A tryptophan sits on a helical face of FliS, a flagellar secretion chaperone from Verrucomicrobiota, forming a hydrophobic patch with nearby leucine, methionine and tyrosine side chains. The binder is an antibody Fv modelled against this face.

Target sequence: MPPRNPWESYRRIATQTAPPGQLVLMLYDGAIRALEQALRGFGSDDPATANATIHNGTQRAIEIIRELNYSLNMEKGGECAATLRRLYDYFERRLFESNLRKERTGIEEVLRHLNTLRDAWATMLMQQGGLVAAESVRPGAVAVSNA

Starting design: VH: QVQLVQSGAEVKKPGSSVKVSCKASGYTLILYPMHWVRQAPGQGLEWIGYIVPIFGNIEYNQKFKDKATITADESTNTAYMELSSLRSEDTAVYYCARGSLKLDYWGQGTLVTVSS VL: DIQMTQSPSTLSASVGDRVTITCSASSSVLEVHWYQQKPGKAPKLLIYTTSNLQSGVPARFSGSGSGTEFTLTISSLQPDDFATYYCHQSTSLPNTFGQGTKVEVK

Computed backbone of the complex, before any changes:
């Protein structure tokens, strides 16, 4: 039912220069960072700045989620790829609606789910790659590595 | 509140199989790794394997590769571990445990006793 | 496989004692996690990522170490602390635990 190799769900990303698993991790980290930036907009006293900040961060996250969604290998990924597609489709809709209404709750929900997915993916990379991979995929490693 | 509730104790004959369930509540099971750990009577903890359901990743300790089959069911929010070809040395308490790197929530354990 | 070796295997101590348990890995690991287990109960996470206290864990517990050598310290042993302790590495597959250290009443 699930694929034997998690990289099979993301075959298109595998054509990058970095190992395929690290590319997926970088996409999750990028979407997370974009949503964190969007959430800062709710703290702005200037309505124009608030709206632009929320829009720019949310739109960037949607673009990254679309790339993850587009990169799914439905042929080899089986039910897992289908489940991920449903989840990414939901994230895109939830973020679009949240940005349209400038509502924090939906952005926070998707951010929480992205962090959960990111941590699960990082765990797999860490345990398969040993110490060297562990240092590059620790939750703080992207921030330390100037991503 | 996160909770993992396992199925009840089992007494099995050698050569048979058993399927232990681990029902999660308070979170969406398929989004988190689920580990299985055993403890034979009077012994330490031994890692059997894990499943990362959302990514379809299942890894086994080589020792248990031909013994254990780990699965998860999204619709019932439940993880399973099936042990096949049971022998007396498979007598142990079997735990499910949630976590990425650390195992922060554990089921109560399921005693599987294999005896003639 | 990374072997985790705890020392000592059994430790007799009195309330108020400072207790130190060591965990040695056969090759470098990023971090270890520590669990407490009482008879008939599931293990309970105490320390994660070498030195971070899990929520609800008393401050008398601390962890340290890096590379291949890690320690769990109980600064002043309490009656609730008589239990078996396990270290755990999840840096590489398979996950491995130390064999356990039983802390018992002197």
């Amino acid at each position: 039912m699930p694929p034997r190799n998690p990289w099979e769900s993301y075959r298109r990303i595998a054509t990058q220069t970095a190992p395929p698993g690290q590319l997926v991790l970088m996409l999750y980290d990028g979407a997370i960072r974009a949503l964190e930036q969007a959430l800062r907009g709710f703290g702005s006293d200037d309505p124009a700045t608030a709206n632009a900040t929320i829009h720019n961060g949310t739109q960037r996250a949607i673009e990254i989620i679309r790339e993850l969604n587009y990169s799914l290998n439905m042929e080899k990924g089986g039910e897992c790829a289908a489940t991920l597609r449903r989840l990414y489709d939901y994230f895109e809709r939830r973020l679009f609606e949240s940005n349209l209404r400038k509502e924090r709750t939906g952005i926070e929900e998707v951010l929480r789910h992205l962090n959960t997915l990111r941590d699960a993916w990082a765990t797999m990379l860490m345990q398969q790659g040993g110490l060297v991979a562990a240092e590059s995929v620790r939750p703080g490693a992207v921030a330390v590595s100037n991503a | 509140q996160v909770q993992l509730v396992q199925s009840g104790a089992e007494v099995k004959k050698p050569g048979s199989s058993v399927k232990v369930s681990c029902k999660a509540s308070g979170y969406t099971l398929i989004l988190y790794p689920m580990h299985w750990v055993r403890q034979a009577p009077g012994q330490g903890l031994e890692w059997i394997g894990y499943i990362v359901p959302i990514f379809g990743n299942i890894e086994y300790n080589q020792k248990f590769k031909d013994k254990a089959t780990i699965t998860a069911d999204e619709s019932t929010n439940t993880a399973y571990m099936e042990l096949s070809s049971l022998r007396s040395e498979d007598t142990a308490v079997y735990y499910c445990a949630r976590g990425s790197l650390k195992l922060d929530y554990w089921g109560q354990g399921t005693l599987v006793t294999v005896s003639s | 496989d990374i072997q985790m070796t705890q020392s000592p295997s059994t430790l007799s101590a009195s309330v108020g004692d400072r207790v130190t348990i060591t965990c040695s890995a056969s090759s470098s690991v990023l971090e270890v996690h520590w669990y407490q287990q009482k008879p008939g109960k599931a293990p309970k996470l105490l320390i994660y990522t070498t030195s971070n206290l899990q929520s609800g864990v008393p401050a008398r517990f601390s962890g340290s170490g890096s590379g291949t050598e890690f320690t769990l310290t109980i600064s002043s042993l309490q009656p609730d602390d008589f239990a078996t302790y396990y270290c755990h590495q999840s840096t590489s597959l398979p996950n491995t635990f130390g064999q356990g250290t039983k802390v018992e009443v002197k």

The prefixes H: and L: mark the antibody's heavy and light chains, and residues without a prefix belong to FliS. Numbering runs sequentially along each chain, not by an antibody scheme. Every structure here, like every gain, loss or lack of change, is a computational estimate and not a measurement.

The first mutant changes P to S at position H:33 in CDR-H1, with F to V at H:55 and I to K at H:58 in CDR-H2. The proline rests on A120, the isoleucine meets P2, and the phenylalanine nestles among Y28, L84, L117, A120, W121 and M124. This mutant ranks far worse than the starting design. It cannot be placed reliably on FliS, so its contacts are unknown, but valine may be too small to fill the ring's hydrophobic pocket.

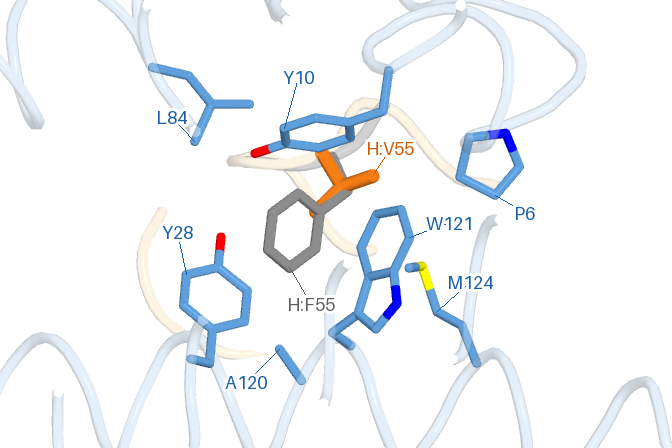
F to V at H:55, laid onto the earlier design's pose, with the old side chain gray, the new one orange, and target residues including Y28, L84 and W121 blue. These views use one predicted model apiece and draw its polar contacts as dashes; only those that persist from model to model count as bonds in the text.

Next come Y to N at position H:50 and N to Q at H:57, both in CDR-H2, and S to L at H:100 in CDR-H3. The tyrosine lies against Q127, the asparagine against P6 and M124, and the serine against T123. Together the substitutions are expected to reduce affinity sharply. No dependable complex emerges, perhaps because Q127 loses its aromatic partner or leucine crowds the helix.

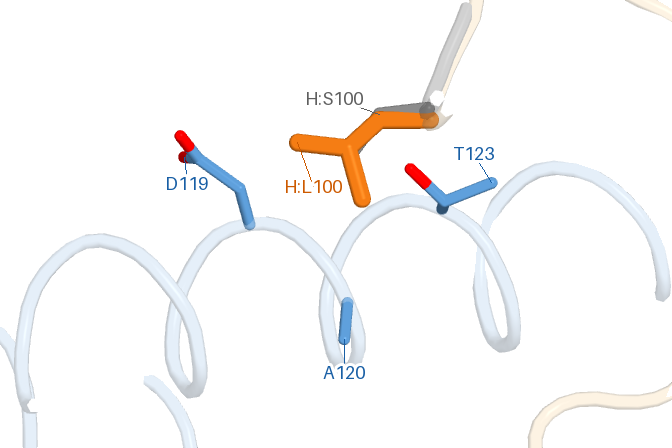
S to L at H:100, beside D119, A120 and T123.

Another mutant pairs P to V at position H:53 in CDR-H2 with L to E at L:30 in CDR-L1. The proline only grazes C80, while the leucine leans on R138. The pair ranks far worse, and its placement is uncertain. Glutamate could in principle attract R138, but any such gain may be outweighed by losing a nonpolar contact or a proline that shapes the loop.

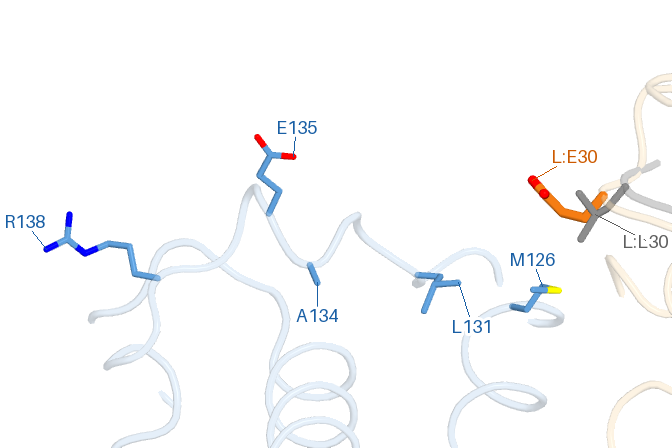
L to E at L:30, with L131, E135 and R138.

F to I at position H:55 replaces the ring beside W121, and comes with L to V at L:93 in CDR-L3, where leucine contacts Q127 and shares a backbone hydrogen bond with it. Predicted affinity falls steeply, with no clear binding mode. Both new residues remain hydrophobic but branch close to the backbone, suggesting that shape matters at one or both sites.

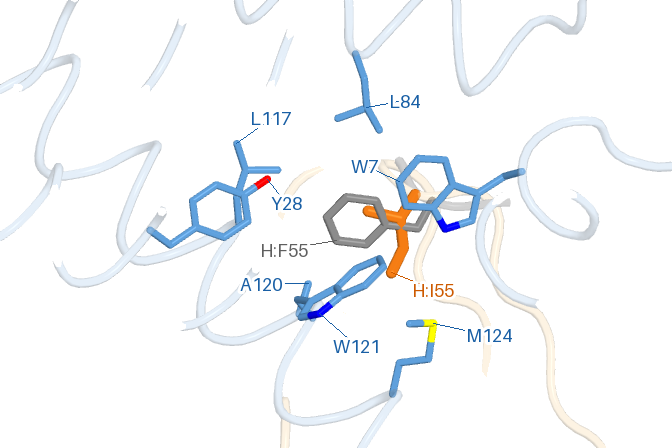
F to I at H:55, among Y28, L84, L117 and W121.

The next mutant combines I to N at position H:30 in CDR-H1, Y to L at H:50 and S to F at H:100. The isoleucine brushes T83, and the tyrosine and serine meet Q127 and T123 respectively. It ranks far below the starting design. Its contacts cannot be assigned, but once again a lost ring at H:50 coincides with added bulk at H:100, and either could be costly.

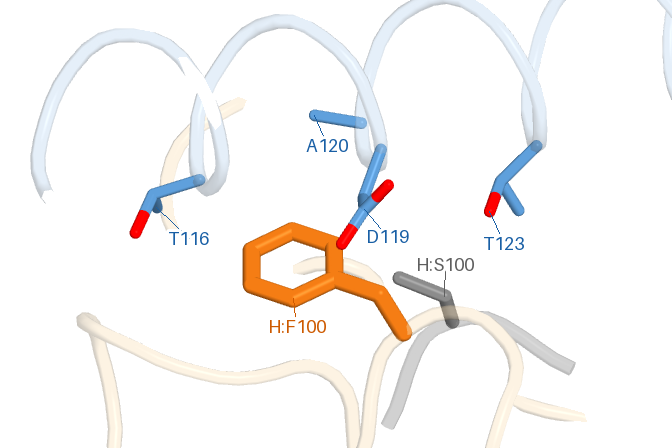
S to F at H:100, near T116, D119 and T123.

L to S at position H:31 in CDR-H1 is joined by S to A at L:90 and L to G at L:93. H:L31 skims L87, H113, T116, L117 and A120, while both light-chain residues adjoin Q127, the serine only loosely. A large reduction in affinity is expected. The modelled arrangement is unreliable, though removing both leucines plausibly costs nonpolar surface, and glycine may loosen CDR-L3.

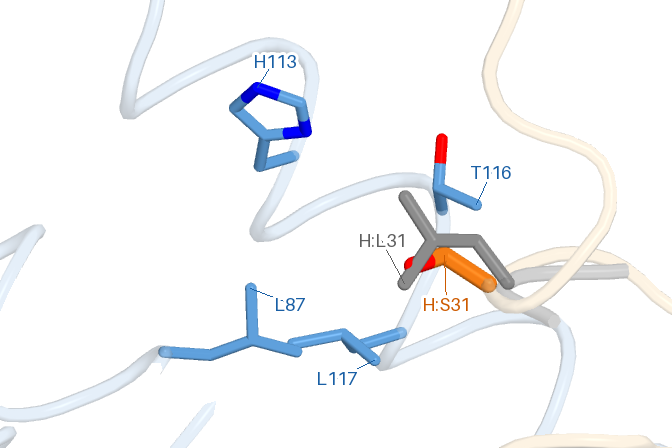
L to S at H:31, with L87, H113, T116 and L117.

Y to S at position H:50, E to R at H:59 and L to V at H:101 are tried together. The tyrosine contacts Q127, the CDR-H2 glutamate hydrogen-bonds to Q128, and the CDR-H3 leucine covers T123 and M126. This mutant ranks worse and has no well-defined position on FliS. The shorter side chains may fall short of the helix, and the charge reversal may disturb the bond to Q128.

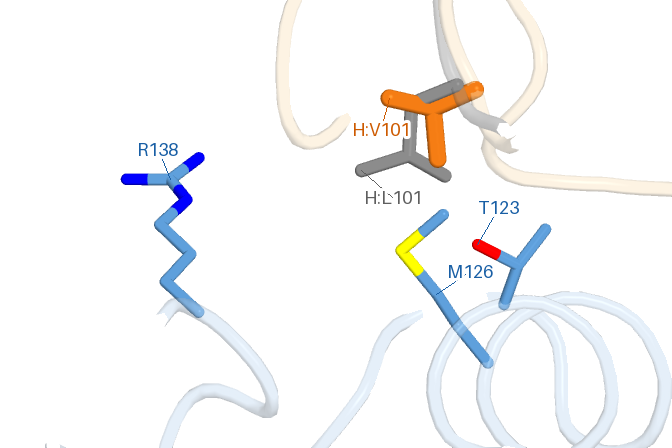
L to V at H:101, near T123, M126 and R138.

Within CDR-H1, L to V at position H:31 accompanies Y to W at H:32. The leucine makes light contacts around H113, and the tyrosine sits against T116. The result ranks far worse. With no trustworthy structure, one can only infer that valine reaches too little or that tryptophan's larger ring fits poorly.

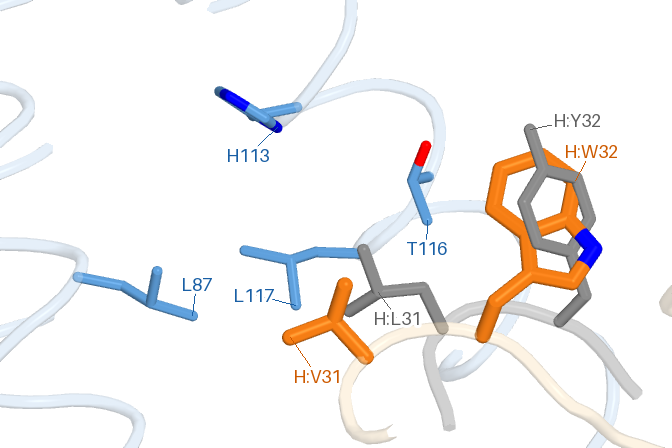
L to V at H:31 and Y to W at H:32, beside H113, T116 and L117.

F to L at position H:55 and L to A at L:30 alter the residues facing the W121 pocket and R138 respectively. These are expected to reduce affinity greatly, and no convincing complex is found. Leucine lacks the branching next to the backbone seen in valine and isoleucine, so the pocket may want a flat ring specifically, although the alanine could also be responsible.

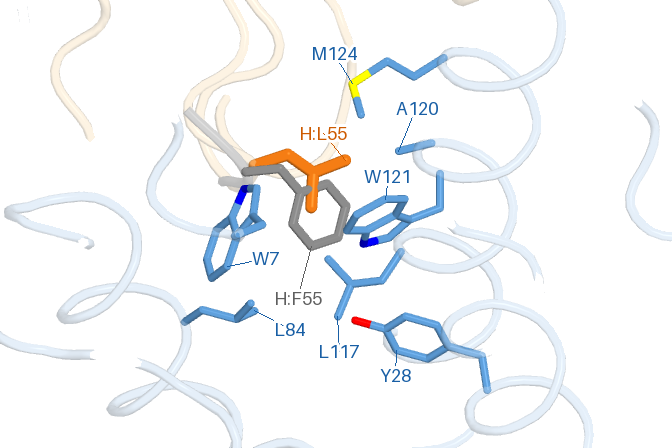
F to L at H:55, among Y28, L84, W121 and M124.

The following mutant takes I to S at position H:30, at the edge of T83, and E to T at H:59, the hydrogen-bond partner of Q128. It ranks far worse, so the starting design remains the best design so far. The new contacts are unresolved. Threonine may be too short to reach Q128, or a polar residue at H:30 may unsettle CDR-H1.

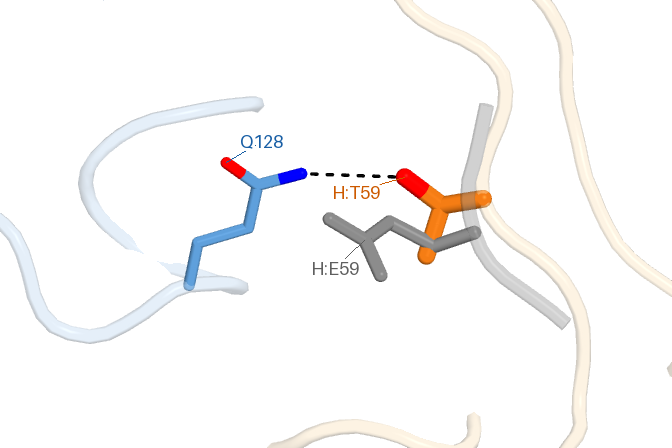
E to T at H:59, beside Q128.

N to K at position H:57 is combined with E to Y at L:31 in CDR-L1 and N to K at L:52 in CDR-L2. H:N57 lies against P6 and M124, L:E31 forms a salt bridge with R138, and L:N52 has no lasting contact with FliS. The combination is expected to enhance affinity and becomes the best design so far, carrying all three substitutions forward.

H:K57 keeps the contacts with P6 and M124, which its long aliphatic stem may suit. L:Y31 lightly touches M126 and V137, while L:K52 still has no steady partner. The salt bridge disappears, as does the packing of L:L30 with R138, L:T91 with L131, and H:L101 with M126. The contacts alone do not explain the gain.

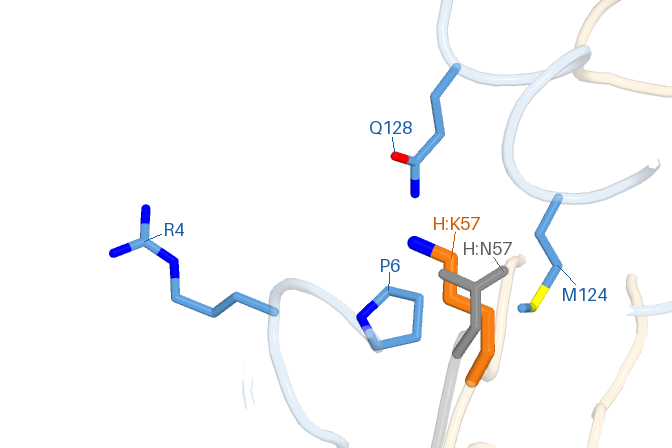
N to K at H:57, with R4, P6, M124 and Q128.

On this background come P to V at position H:33, K to Q at H:57 and S to Y at H:100. The proline meets A120, the lysine P6 and M124, and the serine now D119. The mutant ranks far worse than the best design so far and cannot be positioned with confidence. Like leucine and phenylalanine, tyrosine may be too large for H:100, though either accompanying substitution could contribute.

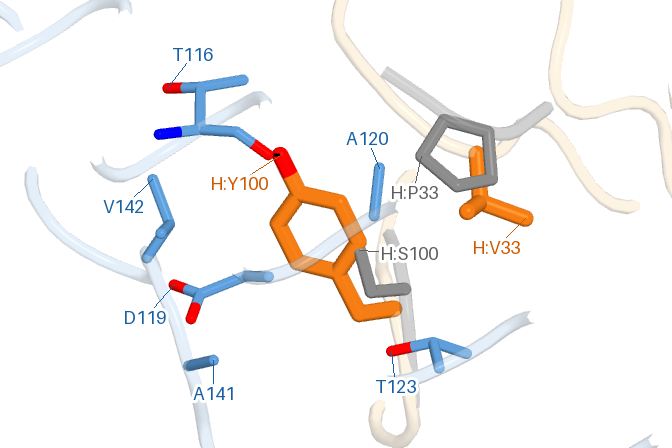
S to Y at H:100 and P to V at H:33, near D119, A120 and T123.

K to I at position H:57 changes the side chain against P6 and M124, while T to V at L:91 changes one that just reaches M126 and Q127. Affinity is predicted to drop sharply, and the binding geometry is unclear. Both substitutions add hydrophobicity, so lysine's flexibility or charge, or threonine's hydroxyl, may be worth more here.

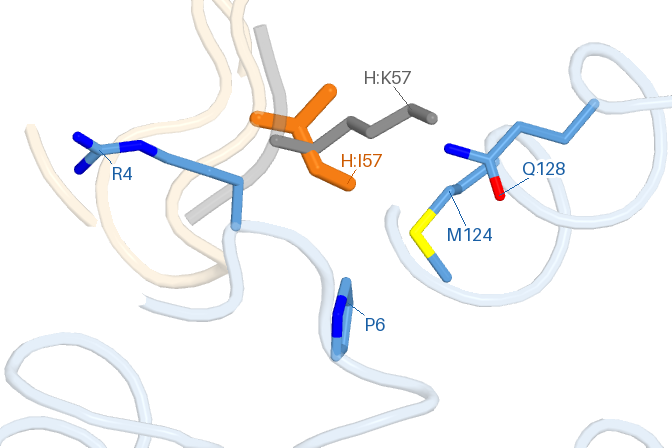
K to I at H:57, with R4, P6, M124 and Q128.

T to I at position H:28 in CDR-H1 is paired with Y to L at L:31. The threonine has no consistent target contact, and the tyrosine grazes M126 and V137. This mutant ranks better, and both substitutions join the best design so far. H:I28 now brushes H113, L:L31 stays lightly against V137, and L:T91 settles onto M126. The smaller leucine may let the light chain sit closer, but its effect cannot be separated from the isoleucine's.

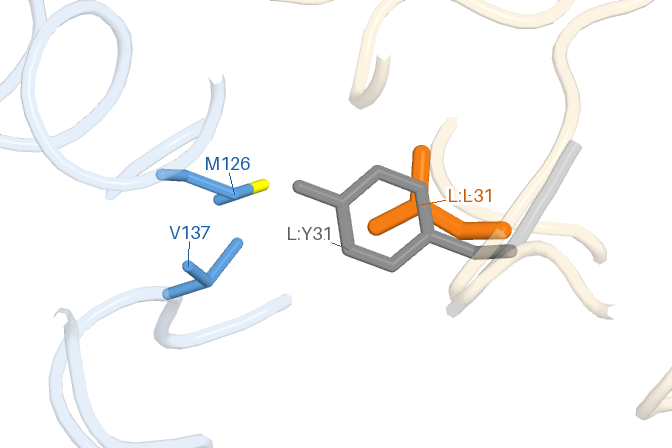
Y to L at L:31, beside M126 and V137.

F to V at position H:55 is then tried with L to I at H:101 and T to V at L:49 in CDR-L2. The phenylalanine occupies the W121 pocket, the leucine again covers both T123 and M126, and the threonine makes glancing contact with P139. The mutant ranks far worse and is not kept. It yields no reliable structure, but an underfilled pocket would fit every replacement tried at H:55.

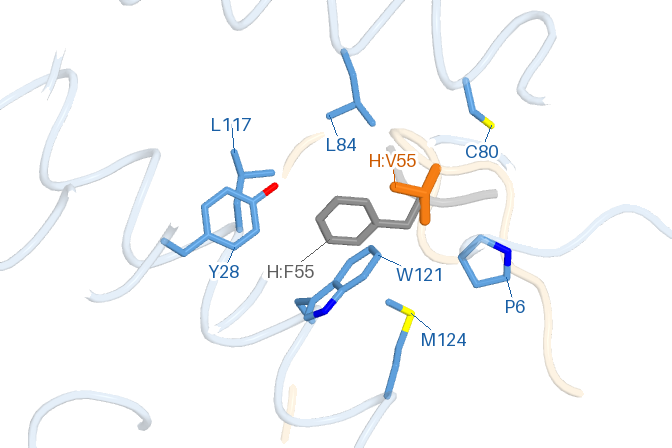
F to V at H:55, laid onto the earlier design's pose, with Y28, L84, W121 and M124.

The best design overall carries H:I28, H:K57, L:L31 and L:K52. It ranks far better than the start, and its interface is predicted with moderate confidence.

Final design: VH: QVQLVQSGAEVKKPGSSVKVSCKASGYILILYPMHWVRQAPGQGLEWIGYIVPIFGKIEYNQKFKDKATITADESTNTAYMELSSLRSEDTAVYYCARGSLKLDYWGQGTLVTVSS VL: DIQMTQSPSTLSASVGDRVTITCSASSSVLLVHWYQQKPGKAPKLLIYTTSKLQSGVPARFSGSGSGTEFTLTISSLQPDDFATYYCHQSTSLPNTFGQGTKVEVK

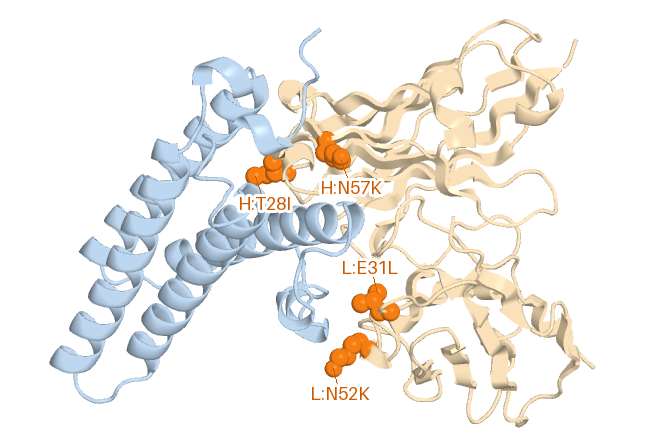
The whole final complex, with FliS pale blue, the antibody pale orange, and side chains that differ from the start as orange spheres.

Since no substitution is tested alone, the preferences at each position are inferences. The predictions favor a hydrophobic CDR-H2 core, with the aromatic H:F55 in the W121 pocket, H:I54 against T83, L84 and L117, and H:V52 and a long, flexible H:K57 on M124. Along the neighboring helix, they favor keeping H:L31 at H113, H:P33 at A120, a small H:S100 at D119, and H:L101 over T123 and M126, with L:T91 also on M126.

Polar contacts frame this core. H:Y32 hydrogen-bonds to T116, the framework residue H:E74 forms a salt bridge with R86, and Q127 is held by hydrogen bonds with H:Y50 and L:S90 and by packing with L:L93. At the rim, the predictions favor nonpolar side chains at H:28 and L:31, and the salt bridge to R138 appears dispensable. They argue against aliphatic replacements for H:F55, bulk at H:100, removing the ring at H:50, and trimming the leucines at H:31 and L:93.